The target was the histidine kinase-, DNA gyrase B-, and HSP90-like ATPase from Clostridium polyendosporum.

Target sequence: MQGTFFTQHLNDDIVSVVENIVLSVADYVESKGISITFDIEIEEKVMAFDLDAMERIILNLLSNSIKFTSSGGSIEVNIYNKVNSIVIIEFSDIYN

Starting minibinder sequence: MKEYYYNDADDGRVDLLIEVEPDEDGEEARIYIYFFDDDGEPILIIRAIVRDPVPEFVEEILQ

This is the structural model for those sequences.
Amino acid sequence: MQGTFFTQHLNDDIVSVVENIVLSVADYVESKGISITFDIEIEEKVMAFDLDAMERIILNLLSNSIKFTSSGGSIEVNIYNKVNSIVIIEFSDIYN
Amino acid sequence: MKEYYYNDADDGRVDLLIEVEPDEDGEEARIYIYFFDDDGEPILIIRAIVRDPVPEFVEEILQ
């Protein structure tokens, strides 16, 4: 079976995409007693990517963090530039 | 370190690279997901710690 994982690459703002996903799960995360924060050092980064694939990746990473972060803990999502305009998205979790 | 490469167009370019660095216990791993532009240069890196079995996590995101 031949799959097409990244079938549609459209220009979109990856910062907005990540922020919208974090906002979409924020109430659920808080309901489990977990703090979630978003620390953005850049305003936007327009790049080509498959939106559905990107959302799946980010949601799976968040799901993993939520599953293993205890009540009273926190999840932090950081977005910043590194050299040559490479964007870094970092998922960190801190538990008590 | 294990590396997983994906090339959707089968044209010799790497669309996605996943690097996995398991911890000492193997219960969690540092994961780096690299996205590349049309010239083959990295433009985005996602970094995280994954606590599920890594092969199943990679399979789920690559489907």

All structures and binding effects described here were computed, and none was measured.

The first mutant combined I46L and E60Y, and it scored below the starting sequence, which remained the parent. On the binder's fourth strand, I46 had rested against target I89 and F91; leucine met target L61 instead. Helix residue Y60 settled against target N60. The binder shifted, and its I43 lost a backbone hydrogen bond to target V87. Leucine favors strands less than isoleucine does, which may have disturbed the pairing, although E60Y could also have contributed.

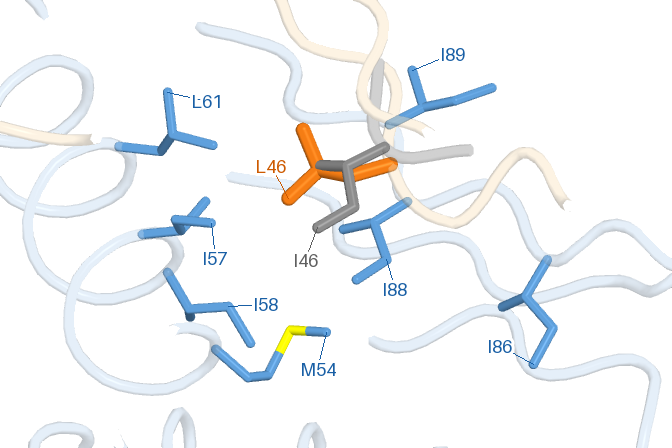
I46L, with the old side chain in gray, the new one in orange, and target residues including L61 and I89 in blue. Only one of the repeated predictions is pictured each time, with dashes for its possible hydrogen bonds; a bond that most other predictions lack is treated as absent in the text.

L44V, R51A and L62V together scored level with the parent sequence and were not kept. On the strand, the smaller V44 retained target M47 and I89 but exchanged M54 and V87 for I14. Loop residue A51 gave up the salt bridge to target D93, and helix residue V62 only grazed target F5, where leucine had packed.

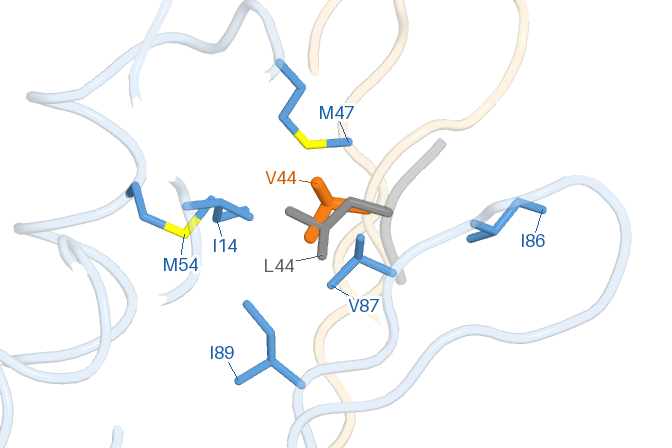
L44V among target I14, M47, M54, V87 and I89.

A mutant carrying I46R and E60A was a far poorer predicted binder and was discarded. It could not be placed reliably on the target, so its contacts were unknown. Putting a charge where isoleucine had met the nonpolar target residues I89 and F91 seemed the likelier cause, since binder E60 had hardly reached the target.

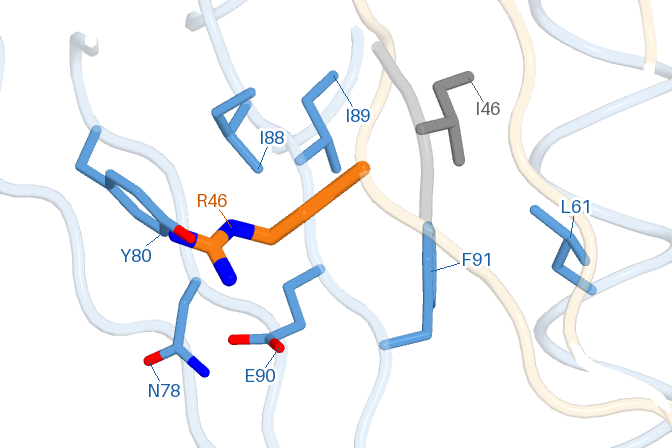
I46R laid onto the parent's pose, near target L61, I89 and F91.

Y6L, L16M and R51I were expected to make little difference, and the parent sequence stayed. On the first strand, L6 still touched target F5 but lacked tyrosine's hydrogen bond to its backbone. Loop residue M16 gained packing against target F5, F6 and I57. Binder I51 lost the salt bridge while preserving contact with target F68 and a backbone hydrogen bond to target N64. Gains and losses may have cancelled.

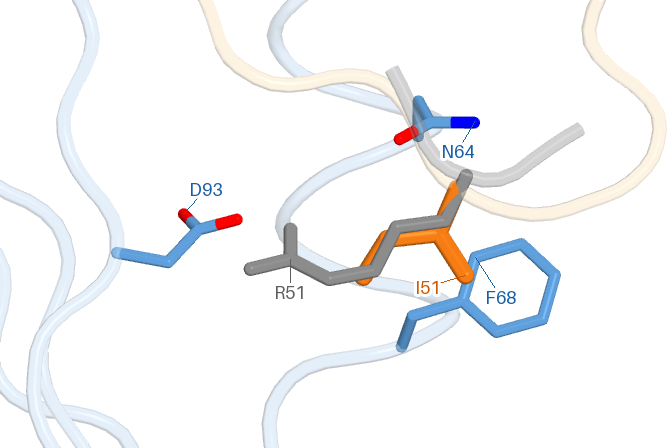
R51I beside target N64, F68 and D93.

The pair A48V and I61L scored far below the parent sequence and was dropped. No trustworthy complex emerged to explain why. In the parent, strand residue A48 had lain just within reach of target L61 and F91, and helix residue I61 had leaned on target I57. Both mutations kept nonpolar chemistry, so altered shape at either site was a possible cause.

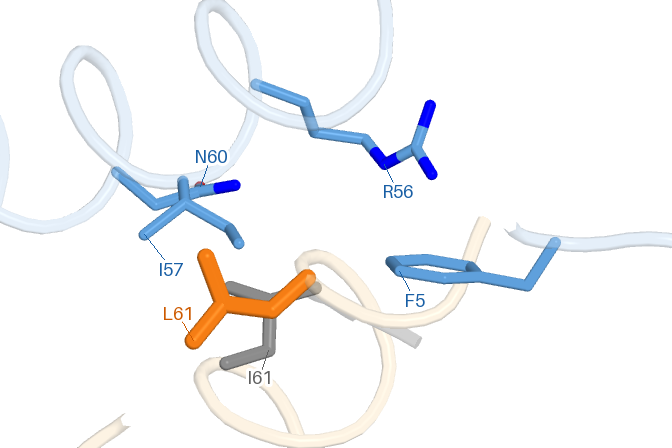
I61L superimposed on the parent's pose, with target F5, R56, I57 and N60.

With V14I, F57L and Q63R, the design was a better predicted binder and became the parent sequence. In the helix, L57 kept target N60 but released target L61, and binder E60 gained a backbone hydrogen bond to target R56. Binder I14 made no lasting contact, and R63 only brushed the target. The smaller residue at 57 may have let the helix settle differently, but no mutation was tested alone.

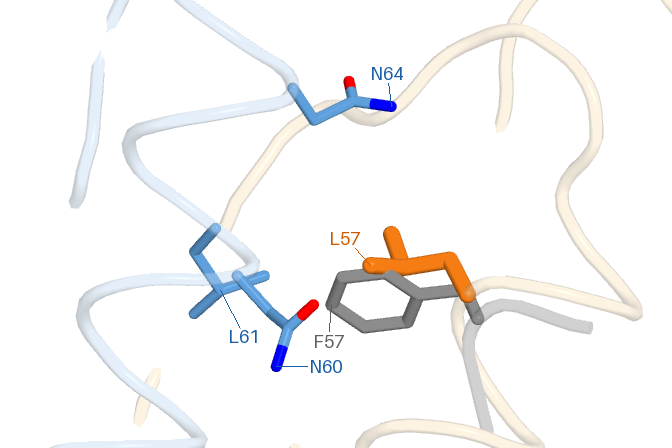
F57L next to target N60, L61 and N64.

The loop mutations D52G and P53D scored above that parent and were carried forward. Binder D52 had by then only skimmed target N64, K67 and F68; glycine skimmed just F68, and position 53 held no steady contact in either form. Nearby, binder V50 gained packing against target N64, and R47 against target I88. Adding glycine and removing proline plausibly freed the loop and helped seat the adjoining strand.

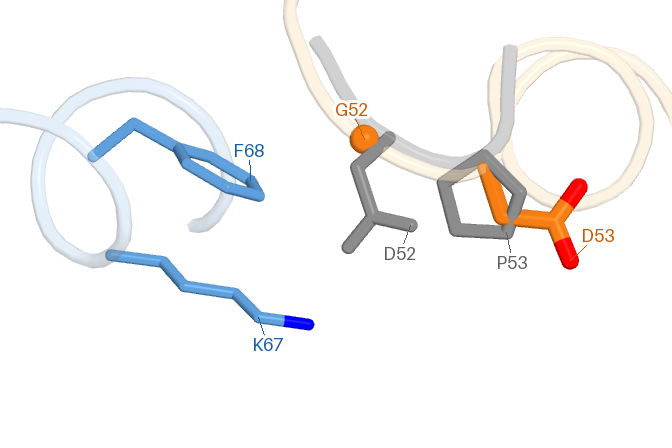
D52G and P53D near target K67 and F68.

I46V with A48Q left the score about unchanged and was not adopted. Valine, branched at the beta carbon like isoleucine, preserved the contacts with target I89 and F91. Binder Q48 packed against target L61 and F91 and hydrogen-bonded to S65 and the L61 backbone, while binder R51 lost its salt bridge. The cost of stripping water from glutamine may have offset its new bonds.

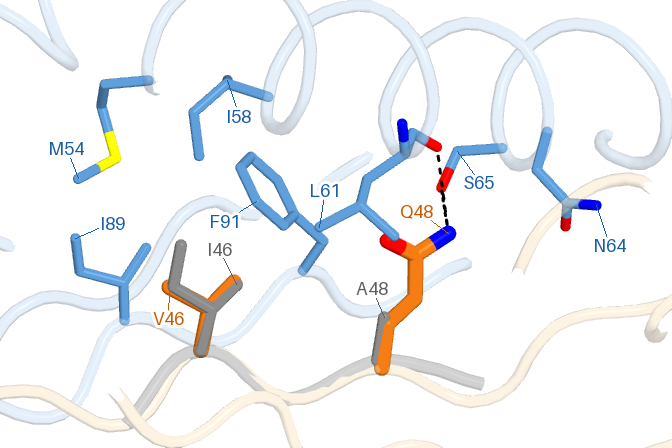
I46V and A48Q with target L61, S65, I89 and F91.

The combination of D37E, L44I and I61K was inferior by the score and was set aside. On the third strand, E37 newly reached target A48. Binder I44 traded the target's strand residues V87 and I89 for I14 and F49, and K61 kept its backbone hydrogen bond but no longer lay against target I57. Either loss of nonpolar packing could have accounted for the decline.

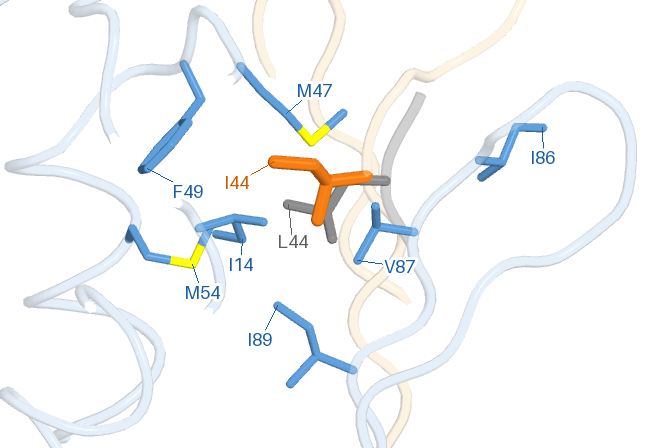
L44I surrounded by target I14, M47, F49, V87 and I89.

R13Q, R30K and I49T scored on a par with the parent sequence, which was retained. Binder positions 13 and 30 had no persistent contact before or after. On the fourth strand, T49 stayed at the fringe of target N64 and F91 and just reached D93, consistent with a minor role in the interface.

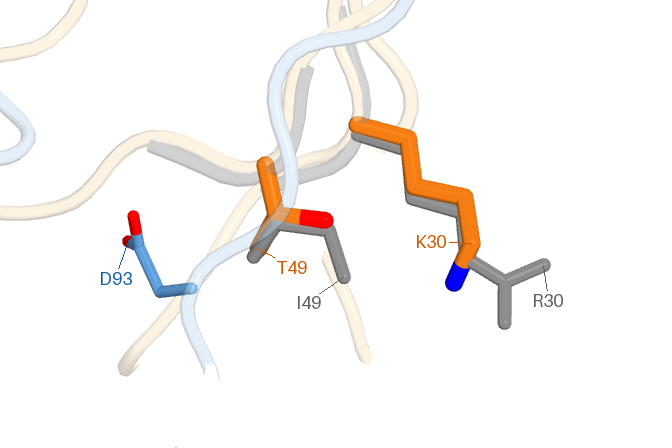
I49T and R30K, shown with target D93.

Together, F36W, D38E and R51P were expected to hurt binding and were rejected. Binder positions 36 and 38 did not steadily engage the target in either sequence. P51 kept target N64 and F68 but lost the salt bridge to D93 and a hydrogen bond to Y95. Because mutants with alanine or isoleucine here had held level, proline's rigidity or an indirect effect of the other mutations seemed more plausible than the lost charge.

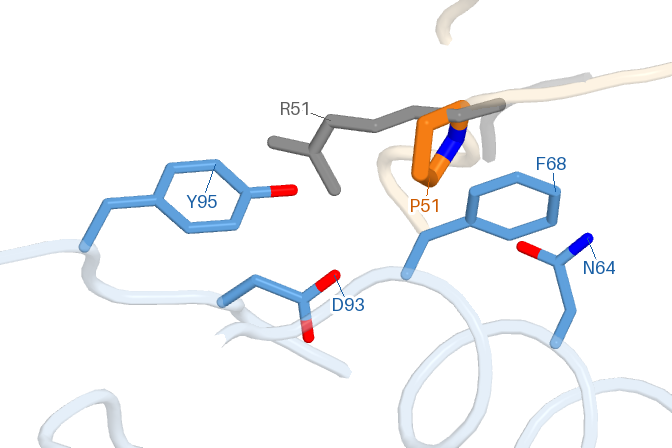
R51P with target N64, F68, D93 and Y95.

The strand mutations R47Q and A48Y gave a poorer predicted binder, so the parent sequence stood. Q47 maintained backbone pairing with target I89 and F91 but lost the salt bridge to E90. Y48 packed against target L61, N64 and F91 and formed hydrogen bonds with L61, N64 and S65, while binder V50 lost its hold on target N64. The missing charge or crowding by the ring may have outweighed these additions.

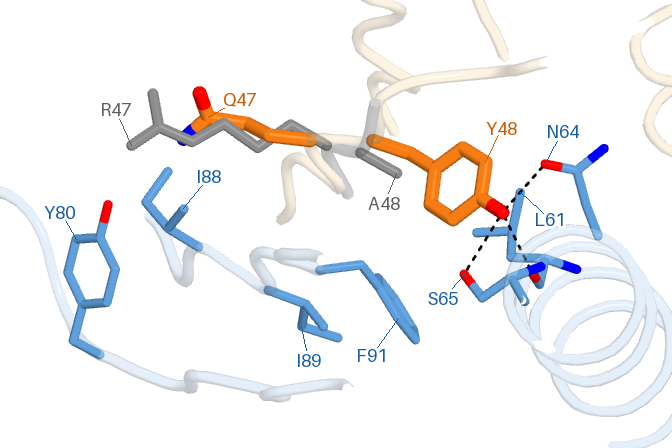
R47Q and A48Y near target L61, N64, S65, I88 and F91.

R47K and I61L were expected neither to help nor to hurt, and were not kept. Lysine preserved the backbone pairing and the salt bridge to target E90. The new helix leucine retained target I57 and added target L61. Its tolerance here cast suspicion on A48V in the earlier pair, although the parent had since changed.

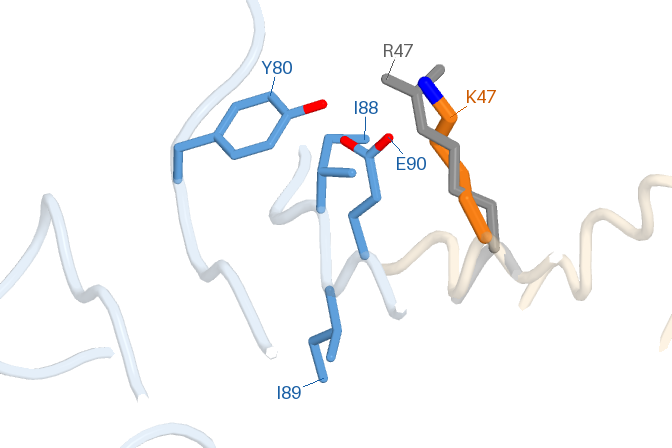
R47K beside target Y80, I88, I89 and E90.

P42V and I43Y, at the entrance to the fourth strand, roughly matched the parent's score and were left behind. V42 touched target I86 as proline had, and Y43 kept both the packing against target M47 and the backbone bond to V87. Backbone bonds require no particular side chain, which may explain this tolerance.

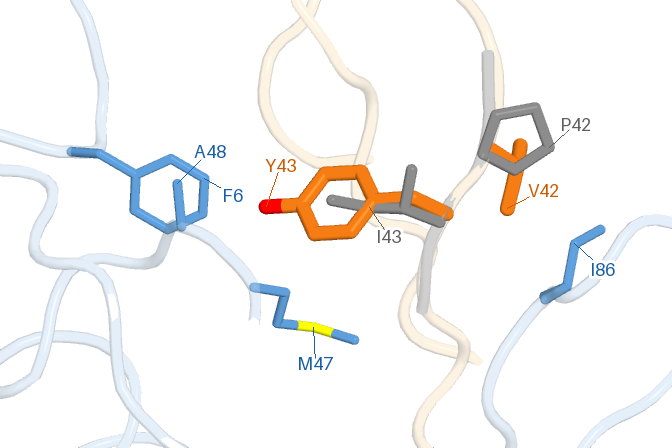
I43Y and P42V with target F6, M47, A48 and I86.

A mutant with R47Q and R51L was an equivalent predicted binder and did not replace the parent sequence. Q47 substituted a hydrogen bond for the salt bridge to target E90, while L51 kept target N64 and F68 but released D93 and Y95. Neither arginine therefore appeared essential, making A48Y the likelier liability in its earlier pairing with R47Q.

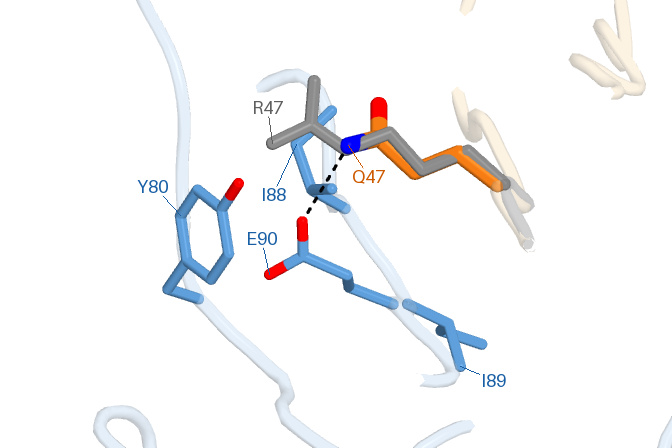
R47Q alongside target Y80, I88, I89 and E90.

L16F with E21D was superior by the score, and both mutations entered the parent sequence. Loop residue F16 lay against target I57, as leucine had, while position 21 on the second strand still had no stable contact. Binder I33 also gained target I57, and D15 formed a hydrogen bond to target H9, though it neared the like-charged D50. Binder P42 and L44 lost target I86 and M54, respectively. The aromatic ring may have improved packing around target I57, but its effect was not separated from that of E21D.

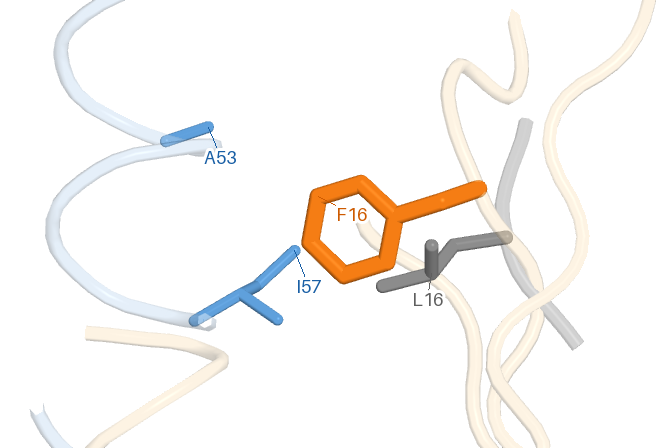
L16F next to target A53 and I57.

I43L, I46M and A48V, all on the fourth strand, scored below the new parent and were not retained. L43 kept the contacts of isoleucine. M46 exchanged target F91 for I58, V48 pressed against target L61 and F91, and binder I33 and I61 lost target I57 and N60, respectively. Losing beta branching at 46 or adding bulk at 48 may have displaced these neighbors.

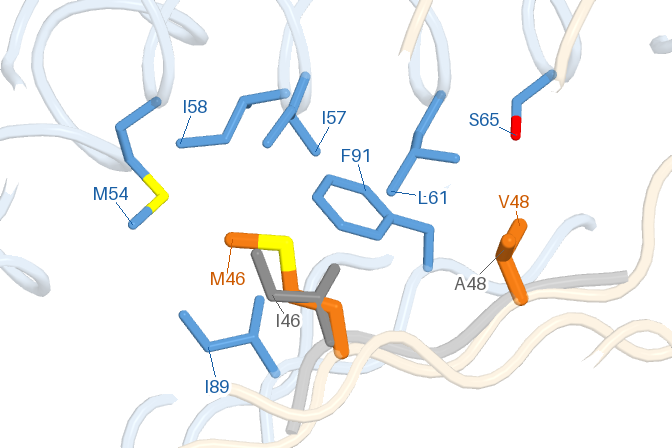
I46M and A48V among target I58, L61, I89 and F91.

The best design overall carried V14I, L16F, E21D, D52G, P53D, F57L and Q63R. It scored far above the start, and its interface was predicted with confidence.

Final sequence: MKEYYYNDADDGRIDFLIEVDPDEDGEEARIYIYFFDDDGEPILIIRAIVRGDVPELVEEILR

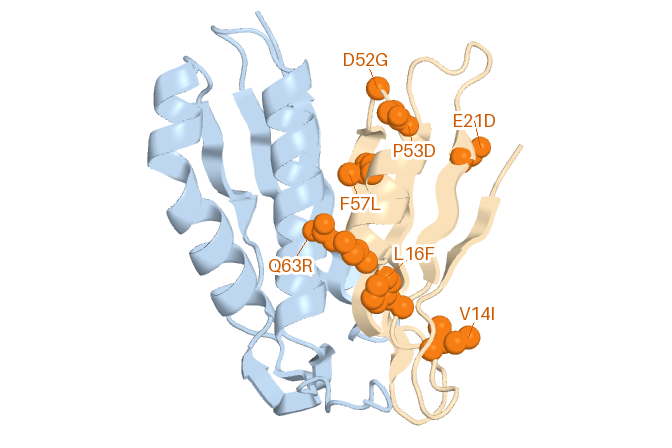
The whole final complex, with the target in pale blue, the binder in pale orange, and side chains that differ from the start as orange spheres.

The predictions favored a binder whose residues 43 to 47 paired, backbone to backbone, with target V87, I89 and F91. That strand was best served by a hydrophobic side chain at 43, leucine or valine at 44, isoleucine at 45 (never varied), beta-branched isoleucine or valine at 46, and a long polar or positive residue at 47 facing target E90. Alanine sufficed at 48, where glutamine was also tolerated. Around the strand, nonpolar binder residues F16, I33, F35 and I61 covered target I57, and binder L57 met target N60. The favored loop had glycine and aspartate at 52 and 53, while position 51 held target N64 and F68 without needing a charge.

The predictions disfavored mutants containing leucine, methionine or especially arginine at binder position 46, valine or tyrosine at 48, proline at 51, or isoleucine at 44 together with lysine at 61. Because every mutant carried more than one mutation, these single-position preferences remained inferences.